Shaping a nanobody against a tail assembly chaperone

A tryptophan, with its broad double ring, stands out on a helix of our target, a tail assembly chaperone from Microbacteriaceae. The binder is a nanobody, numbered sequentially along its chain. Every structure and outcome here is computed, and none is measured.

Target: MSETPTAVQALQIKAKSRPALVVEYDGTEYTLPGRVPPEIMTIQAQNKKPKNPAKDVQEQWQRDLGVATMDKFLELVVPEDLRAAVDLEDLETVFEHWAEHVGLGESKDSKN

Starting nanobody: EVQLVESGGGLVQAGGSLRLSCVASGIDDVLVLMAWYRQPPGNERDWVATIFGFFTARADSVKGRFTVSRDNAKNTLYLQMNSLEPEDTATYYCWDRARKIWGQGTLVTVSS

Predicted starting complex, target first:
Amino acid sequence: MSETPTAVQALQIKAKSRPALVVEYDGTEYTLPGRVPPEIMTIQAQNKKPKNPAKDVQEQWQRDLGVATMDKFLELVVPEDLRAAVDLEDLETVFEHWAEHVGLGESKDSKN
Amino acid sequence: EVQLVESGGGLVQAGGSLRLSCVASGIDDVLVLMAWYRQPPGNERDWVATIFGFFTARADSVKGRFTVSRDNAKNTLYLQMNSLEPEDTATYYCWDRARKIWGQGTLVTVSS
């Protein structure tokens, strides 16, 4: 497993710290973080819903939000070389395994 | 004040289907990172599914049977539950991870 020193060293002690997730894709191993990047929590604030939108504006905003969410997942979670290799259908599979591994929807990180 | 309200629970025979809704009120923002949890009688809350943008992840026990979706225009999260089993009996909660807010829950009872 190839890691940058700063990413691995910082995460070992936390109560919800999990090991990095190793994904084998088409014969190559890739490492995804064992934690939820905090920047994922700011997507809502950066993509606010328009007030009283016309139908076209609402539909465009929904598309923009989908793209922003995908871009953040790719930027923060998916290594650049995996991003270049993976297709969209397989990216959804990668997300599902990663989300389960880090407990993306779990409440422990959001206690109170 | 932001509130999440679940609905759609009830009594259903094994093999049946239910669709749960979670409506957010008091929110101008989107429901970007949301989850469904369930709490069987006398037990802890268990993670069921997460939705992040258009990505979804589900617990192994519900894969193939439950589907998460949402309507951002209505600030509503859905859980479609098919092929229900008695083990699915629980109070179902929605969870907004970004705001750290739980809904009040909706009871699902699956009879054999």

Each step mutates the incumbent, the best design so far. Mutations are always in the binder, and target residues are labelled as such. At the outset, the model cannot place the nanobody on the target with confidence.

Problem: Does D29Y+L33G, in CDR1, at least match the incumbent?

Solution: No, it is predicted to fall short. The loop trades a charge for a ring and loses a greasy side chain, but neither design docks convincingly, so contacts cannot say why.

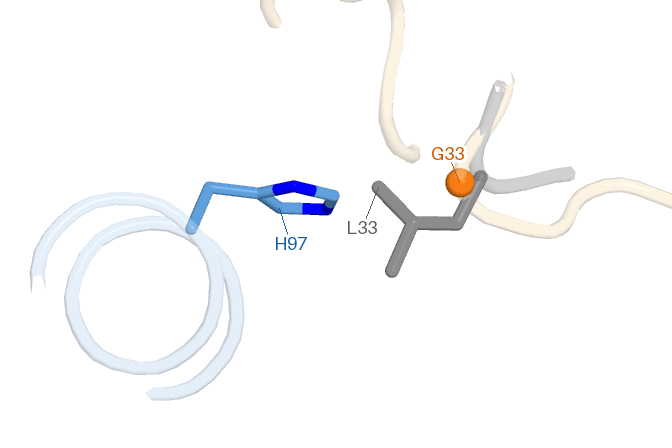
L33G near target H97, with the old binder overlaid on the new pose; the old side chain is gray, the new one orange and the target blue. Here and below, any dashes link polar atoms that lie close in one sampled model; the text counts only contacts that most of the models share.

Problem: What is the net effect of V30L+F52R+K100F, one mutation in each CDR?

Solution: A net loss in predicted binding. A positive charge enters CDR2 and another leaves CDR3, with still no reliable interface to interpret.

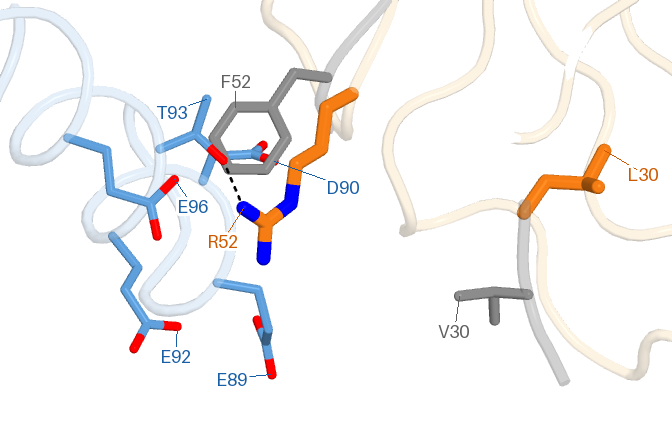
F52R and V30L near target E89, E92 and E96, with the old binder overlaid on the new pose.

Problem: Is F55L, in CDR2, better, worse or the same?

Solution: Better, by prediction, and it becomes the incumbent. A credible complex appears, with L55 against target M70, F73 and F95. Leucine's compact, oily side chain plausibly suits this patch of methionine and aromatic rings.

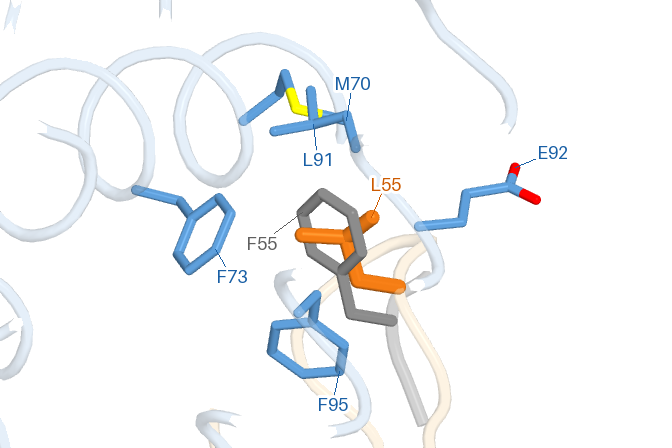
F55L with target M70, F73 and F95.

Problem: Does V30Y+G53R improve recognition of the target?

Solution: No, predicted recognition worsens sharply, and the model loses track of the complex. V30 rests against target Q44, W61 and L65, while G53 in CDR2 grazes target T69. Both replacements are much larger, so either might crowd the interface.

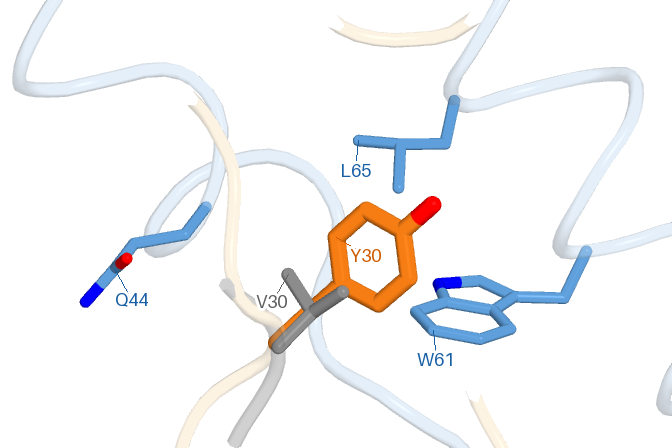
V30Y overlaid on the earlier pose, with target Q44, W61 and L65.

Problem: Does F54N, in CDR2, clear the bar set by the incumbent?

Solution: No, it is predicted to fall far short, with no dependable placement. F54 lies against target G66, where the absent side chain leaves helix backbone exposed. In this design, a small polar amide seems a poor substitute for that flat cover.

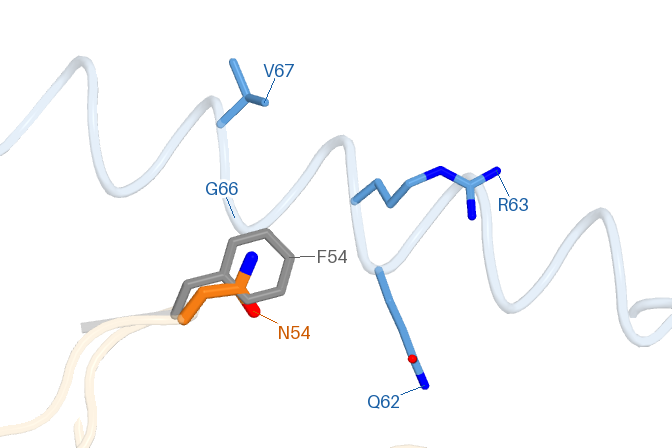
F54N overlaid on the earlier pose, with target Q62, G66 and V67.

Problem: What does D29S+G53D+A57E do to binding overall?

Solution: It brings a large predicted loss, and docking becomes uncertain. D29 and G53 only brush target Q44 and T69, respectively, but A57 in CDR2 sits against target F95 and E96. A glutamate there could repel the target's acid, though it is not tested alone.

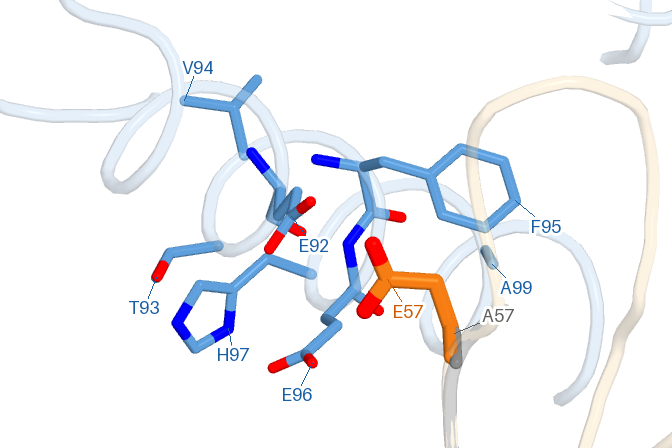
A57E overlaid on the earlier pose, with target E92, F95 and E96.

Problem: How does F52G+F54L+T56G, all in CDR2, compare with the incumbent?

Solution: Far worse in the model, which no longer settles on a pose. F52 contacts target I40, I43, T69 and F95, whereas F54 covers target G66 and T56 hardly reaches the target. The glycines may both empty a hydrophobic contact and loosen the loop.

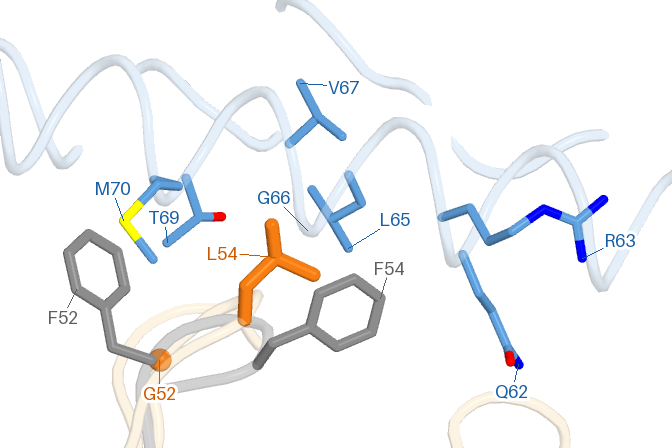
F52G and F54L overlaid on the earlier pose, with target L65, G66 and T69.

Problem: Is the target recognized better with L55V+A57P+R97L?

Solution: No, predicted recognition is much worse, and no clear complex forms. Valine shortens the reach toward target M70, F73 and F95, and proline constrains the backbone at 57. In CDR3, R97 gives up contact with target M41 and a salt bridge to target E106. The blame cannot be divided.

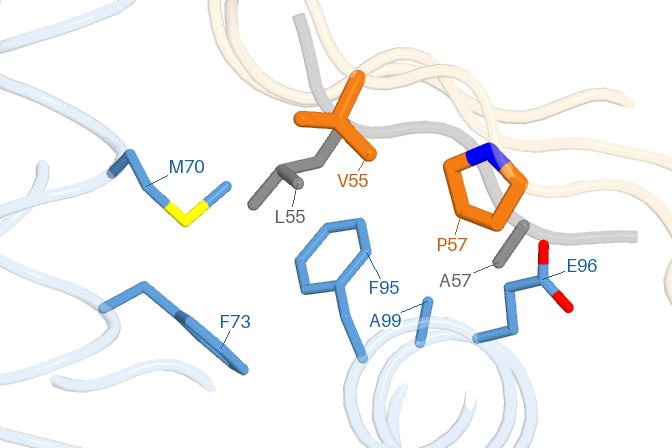
A57P and L55V with target M70, F73, F95 and E96.

Problem: Is L33F+R97V at least as good as the incumbent?

Solution: Yes, it is predicted to surpass it by far, and both mutations carry forward. F33 keeps leucine's contact with target V36 and adds target W98. V97 leaves target M41 and E106 for V36, so the salt bridge is dispensable here. Together they probably make a better hydrophobic seal. Elsewhere, V32 reaches target T69, L55 meets target E92, and N75 hydrogen-bonds to target K49.

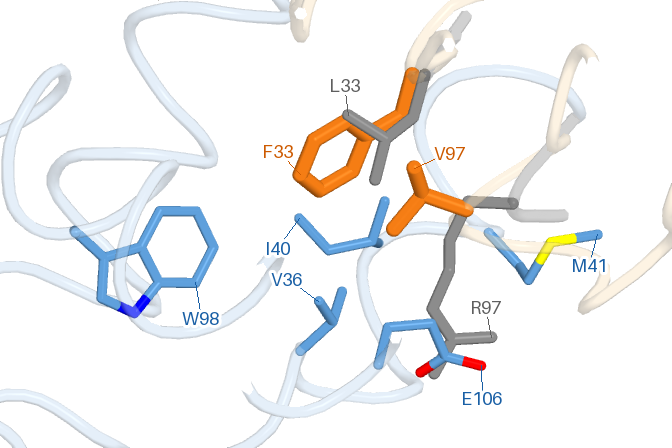
R97V and L33F with target V36, M41, W98 and E106.

Problem: What is the net effect of V32N+A57Y+V97M?

Solution: A large net loss in predicted binding, with no trustworthy pose. In CDR1, V32 nestles against target I43, Q44 and T69, a spot that may disfavor asparagine's polarity. Tyrosine beside target F95 and E96, or methionine beside target V36, could also be too bulky.

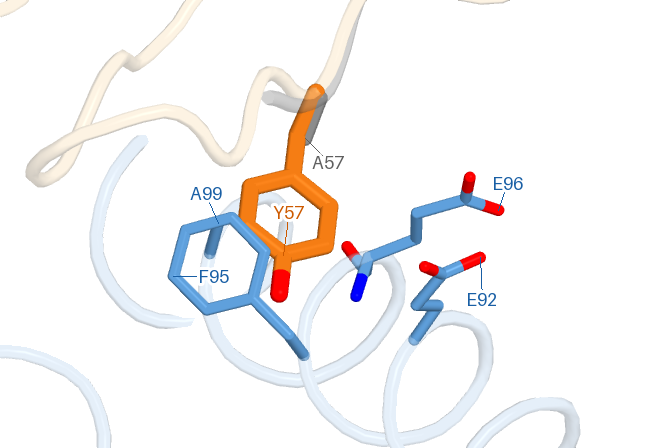
A57Y overlaid on the earlier pose, with target F95, E96 and A99.

Problem: Is V30G better, worse or the same?

Solution: About the same, by prediction, so the incumbent stays. Glycine gives up contact with target W61 and L65 but keeps the backbone hydrogen bond to target Q44. F33 gains target I40 as R99 leaves target M41. The valine side chain appears expendable.

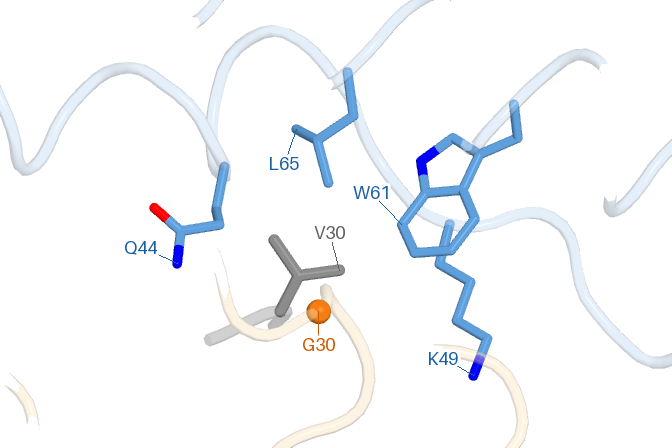
V30G with target Q44, W61 and L65.

Problem: Does L55F+T56K+R99T improve recognition?

Solution: No, predicted recognition is essentially unaffected, and the incumbent holds. F55 keeps leucine's partners and adds target L91, K56 remains peripheral, and T99 in CDR3 lets go of target M41. Phenylalanine can evidently fit at 55 in this setting, so leucine's earlier advantage probably depends on context.

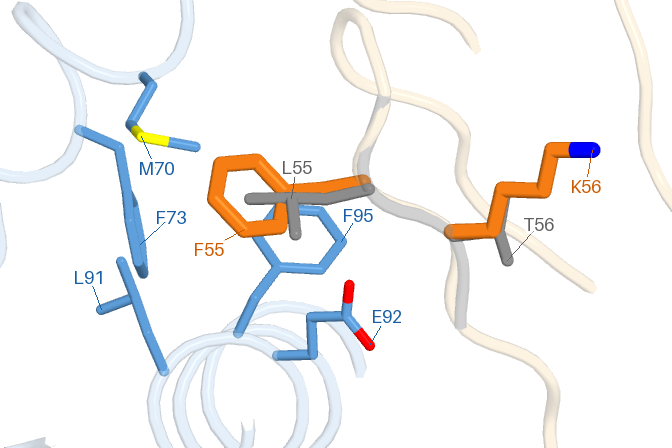
L55F and T56K with target M70, F73, L91 and F95.

Problem: Does V32T+L55N+A98G keep up with the incumbent?

Solution: No, it is predicted to fall far behind, and its placement is unreliable. Polar groups replace hydrophobic ones at 32 and 55, while CDR3 loses the methyl that touches target M41. Asparagine is a likely liability among target M70, F73 and F95, which offer it little hydrogen bonding.

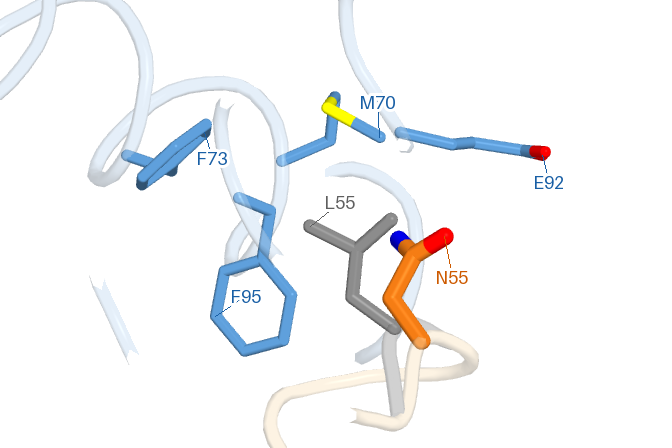
L55N overlaid on the earlier pose, with target M70, F73 and F95.

Problem: What is the overall effect of V32I+F52L+F54D?

Solution: A net gain in predicted binding, making this the new incumbent. I32 exchanges target I43 for L65 while keeping Q44 and T69. L52 holds target T69, F73 and F95 but releases I40 and I43, and F33 picks up target I40. D54 makes no lasting contact, so a ring at 54 is not always needed. Repacking may explain the gain, but no single mutation can claim it.

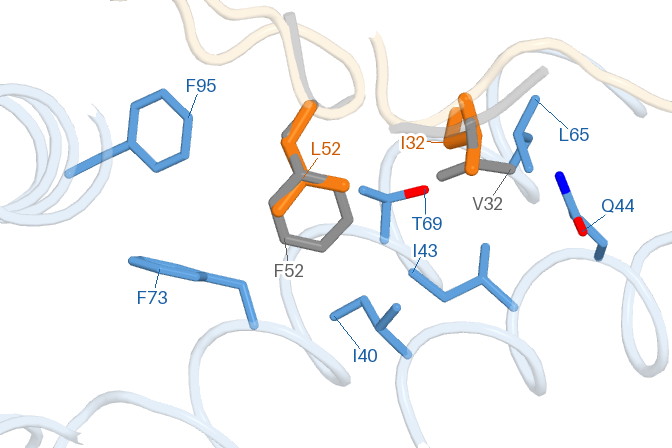
F52L and V32I with target I43, L65, T69, F73 and F95.

Problem: Is A57V better, worse or the same?

Solution: Worse, the model predicts. Valine touches target F95 and E96 just as alanine does, but other contacts shift. F33 swaps target W98 for M41 and L104, and framework Y37 loses its hydrogen bond to the backbone of target G103. The extra bulk may nudge the whole binder aside.

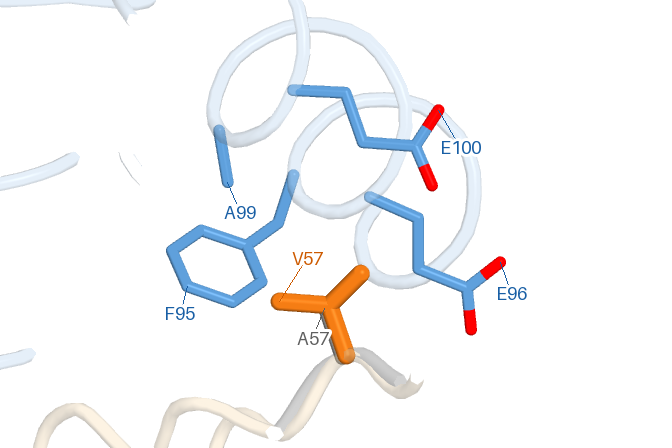
A57V with target F95, E96 and A99.

Problem: Does L52I+L55I improve recognition?

Solution: No, predicted recognition worsens greatly. I52 retains only target F73, while I55 loses target F73 and E92. Framework N72 also parts from target K49 and W61. Isoleucine branches closer to the backbone than leucine, which probably spoils the fit despite their equal size.

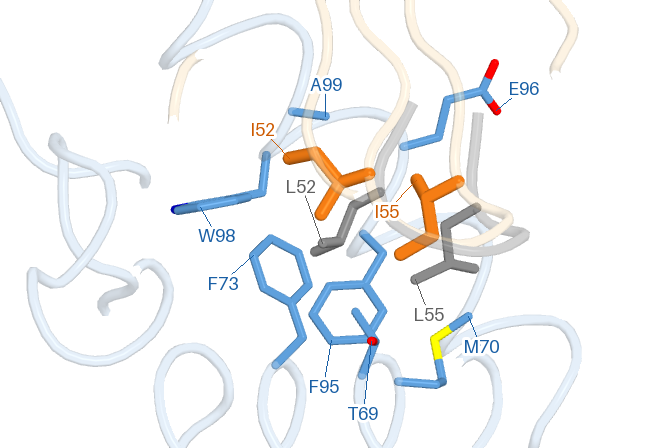
L55I and L52I with target T69, M70, F73 and F95.

Problem: Does I32L+T56F meet the incumbent's standard?

Solution: No, it is predicted to fall short. L32 trades target T69 for I43, and F56 still only skims target F95 and E96. V30 loses target L65, and L55 loses target E92. The altered branching at 32 may matter, while the new ring finds little to do.

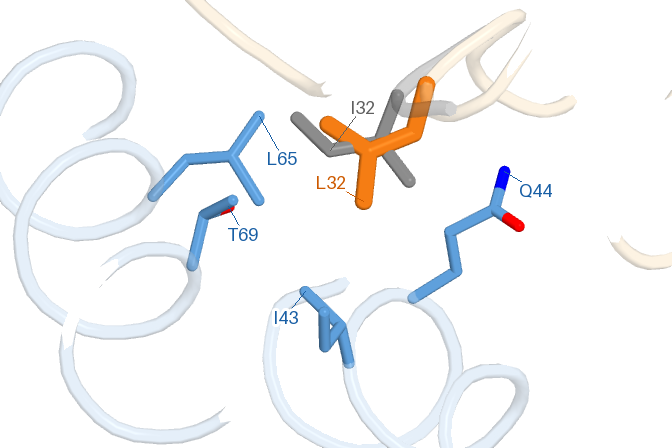
I32L with target I43, Q44, L65 and T69.

Problem: What is the net effect of I32L+L52I?

Solution: A large net loss in predicted binding. L32 again leaves target T69 for I43, and I52 loses target F73. Composition is unchanged, which points to side-chain shape as the cause.

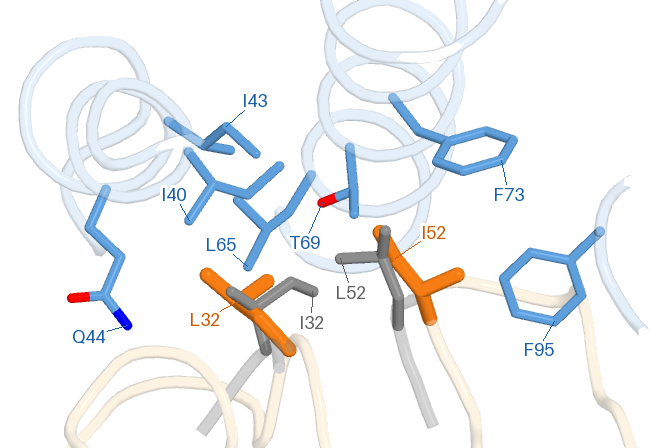
I32L and L52I with target I43, L65, T69, F73 and F95.

The best design overall carries V32I+L33F+F52L+F54D+F55L+R97V. It is predicted to bind far better than the start, with a confidently modelled interface.

Final nanobody: EVQLVESGGGLVQAGGSLRLSCVASGIDDVLIFMAWYRQPPGNERDWVATILGDLTARADSVKGRFTVSRDNAKNTLYLQMNSLEPEDTATYYCWDVARKIWGQGTLVTVSS

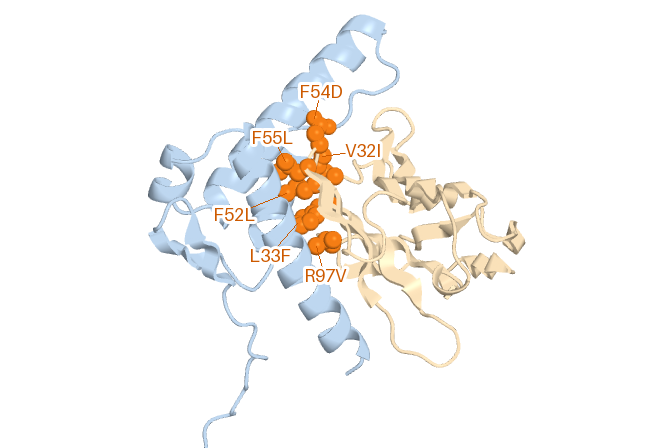
The final complex, with the target pale blue, the binder pale orange and the mutated side chains as orange spheres.

What does this target want? The predictions favor well-fitted hydrophobic side chains: leucines at binder positions 52 and 55 against target F73 and F95, isoleucine at 32 against target L65 and T69, and F33 with V97 around target V36, the ring also reaching target W98. They favor a small alanine at 57, while 30 can do without a side chain and 56 stays at the margin. Modelled hydrogen bonds support this core, from the backbone at 30 and from R99 to target Q44, from Y37 to target G103, and from the backbones of N72 and A73 to target K49.

The predictions argue against added bulk at 57 and, on evidence from combined mutations only, against polar residues at 32 and 55, large or charged ones at 53, and exchanging leucine and isoleucine in the core.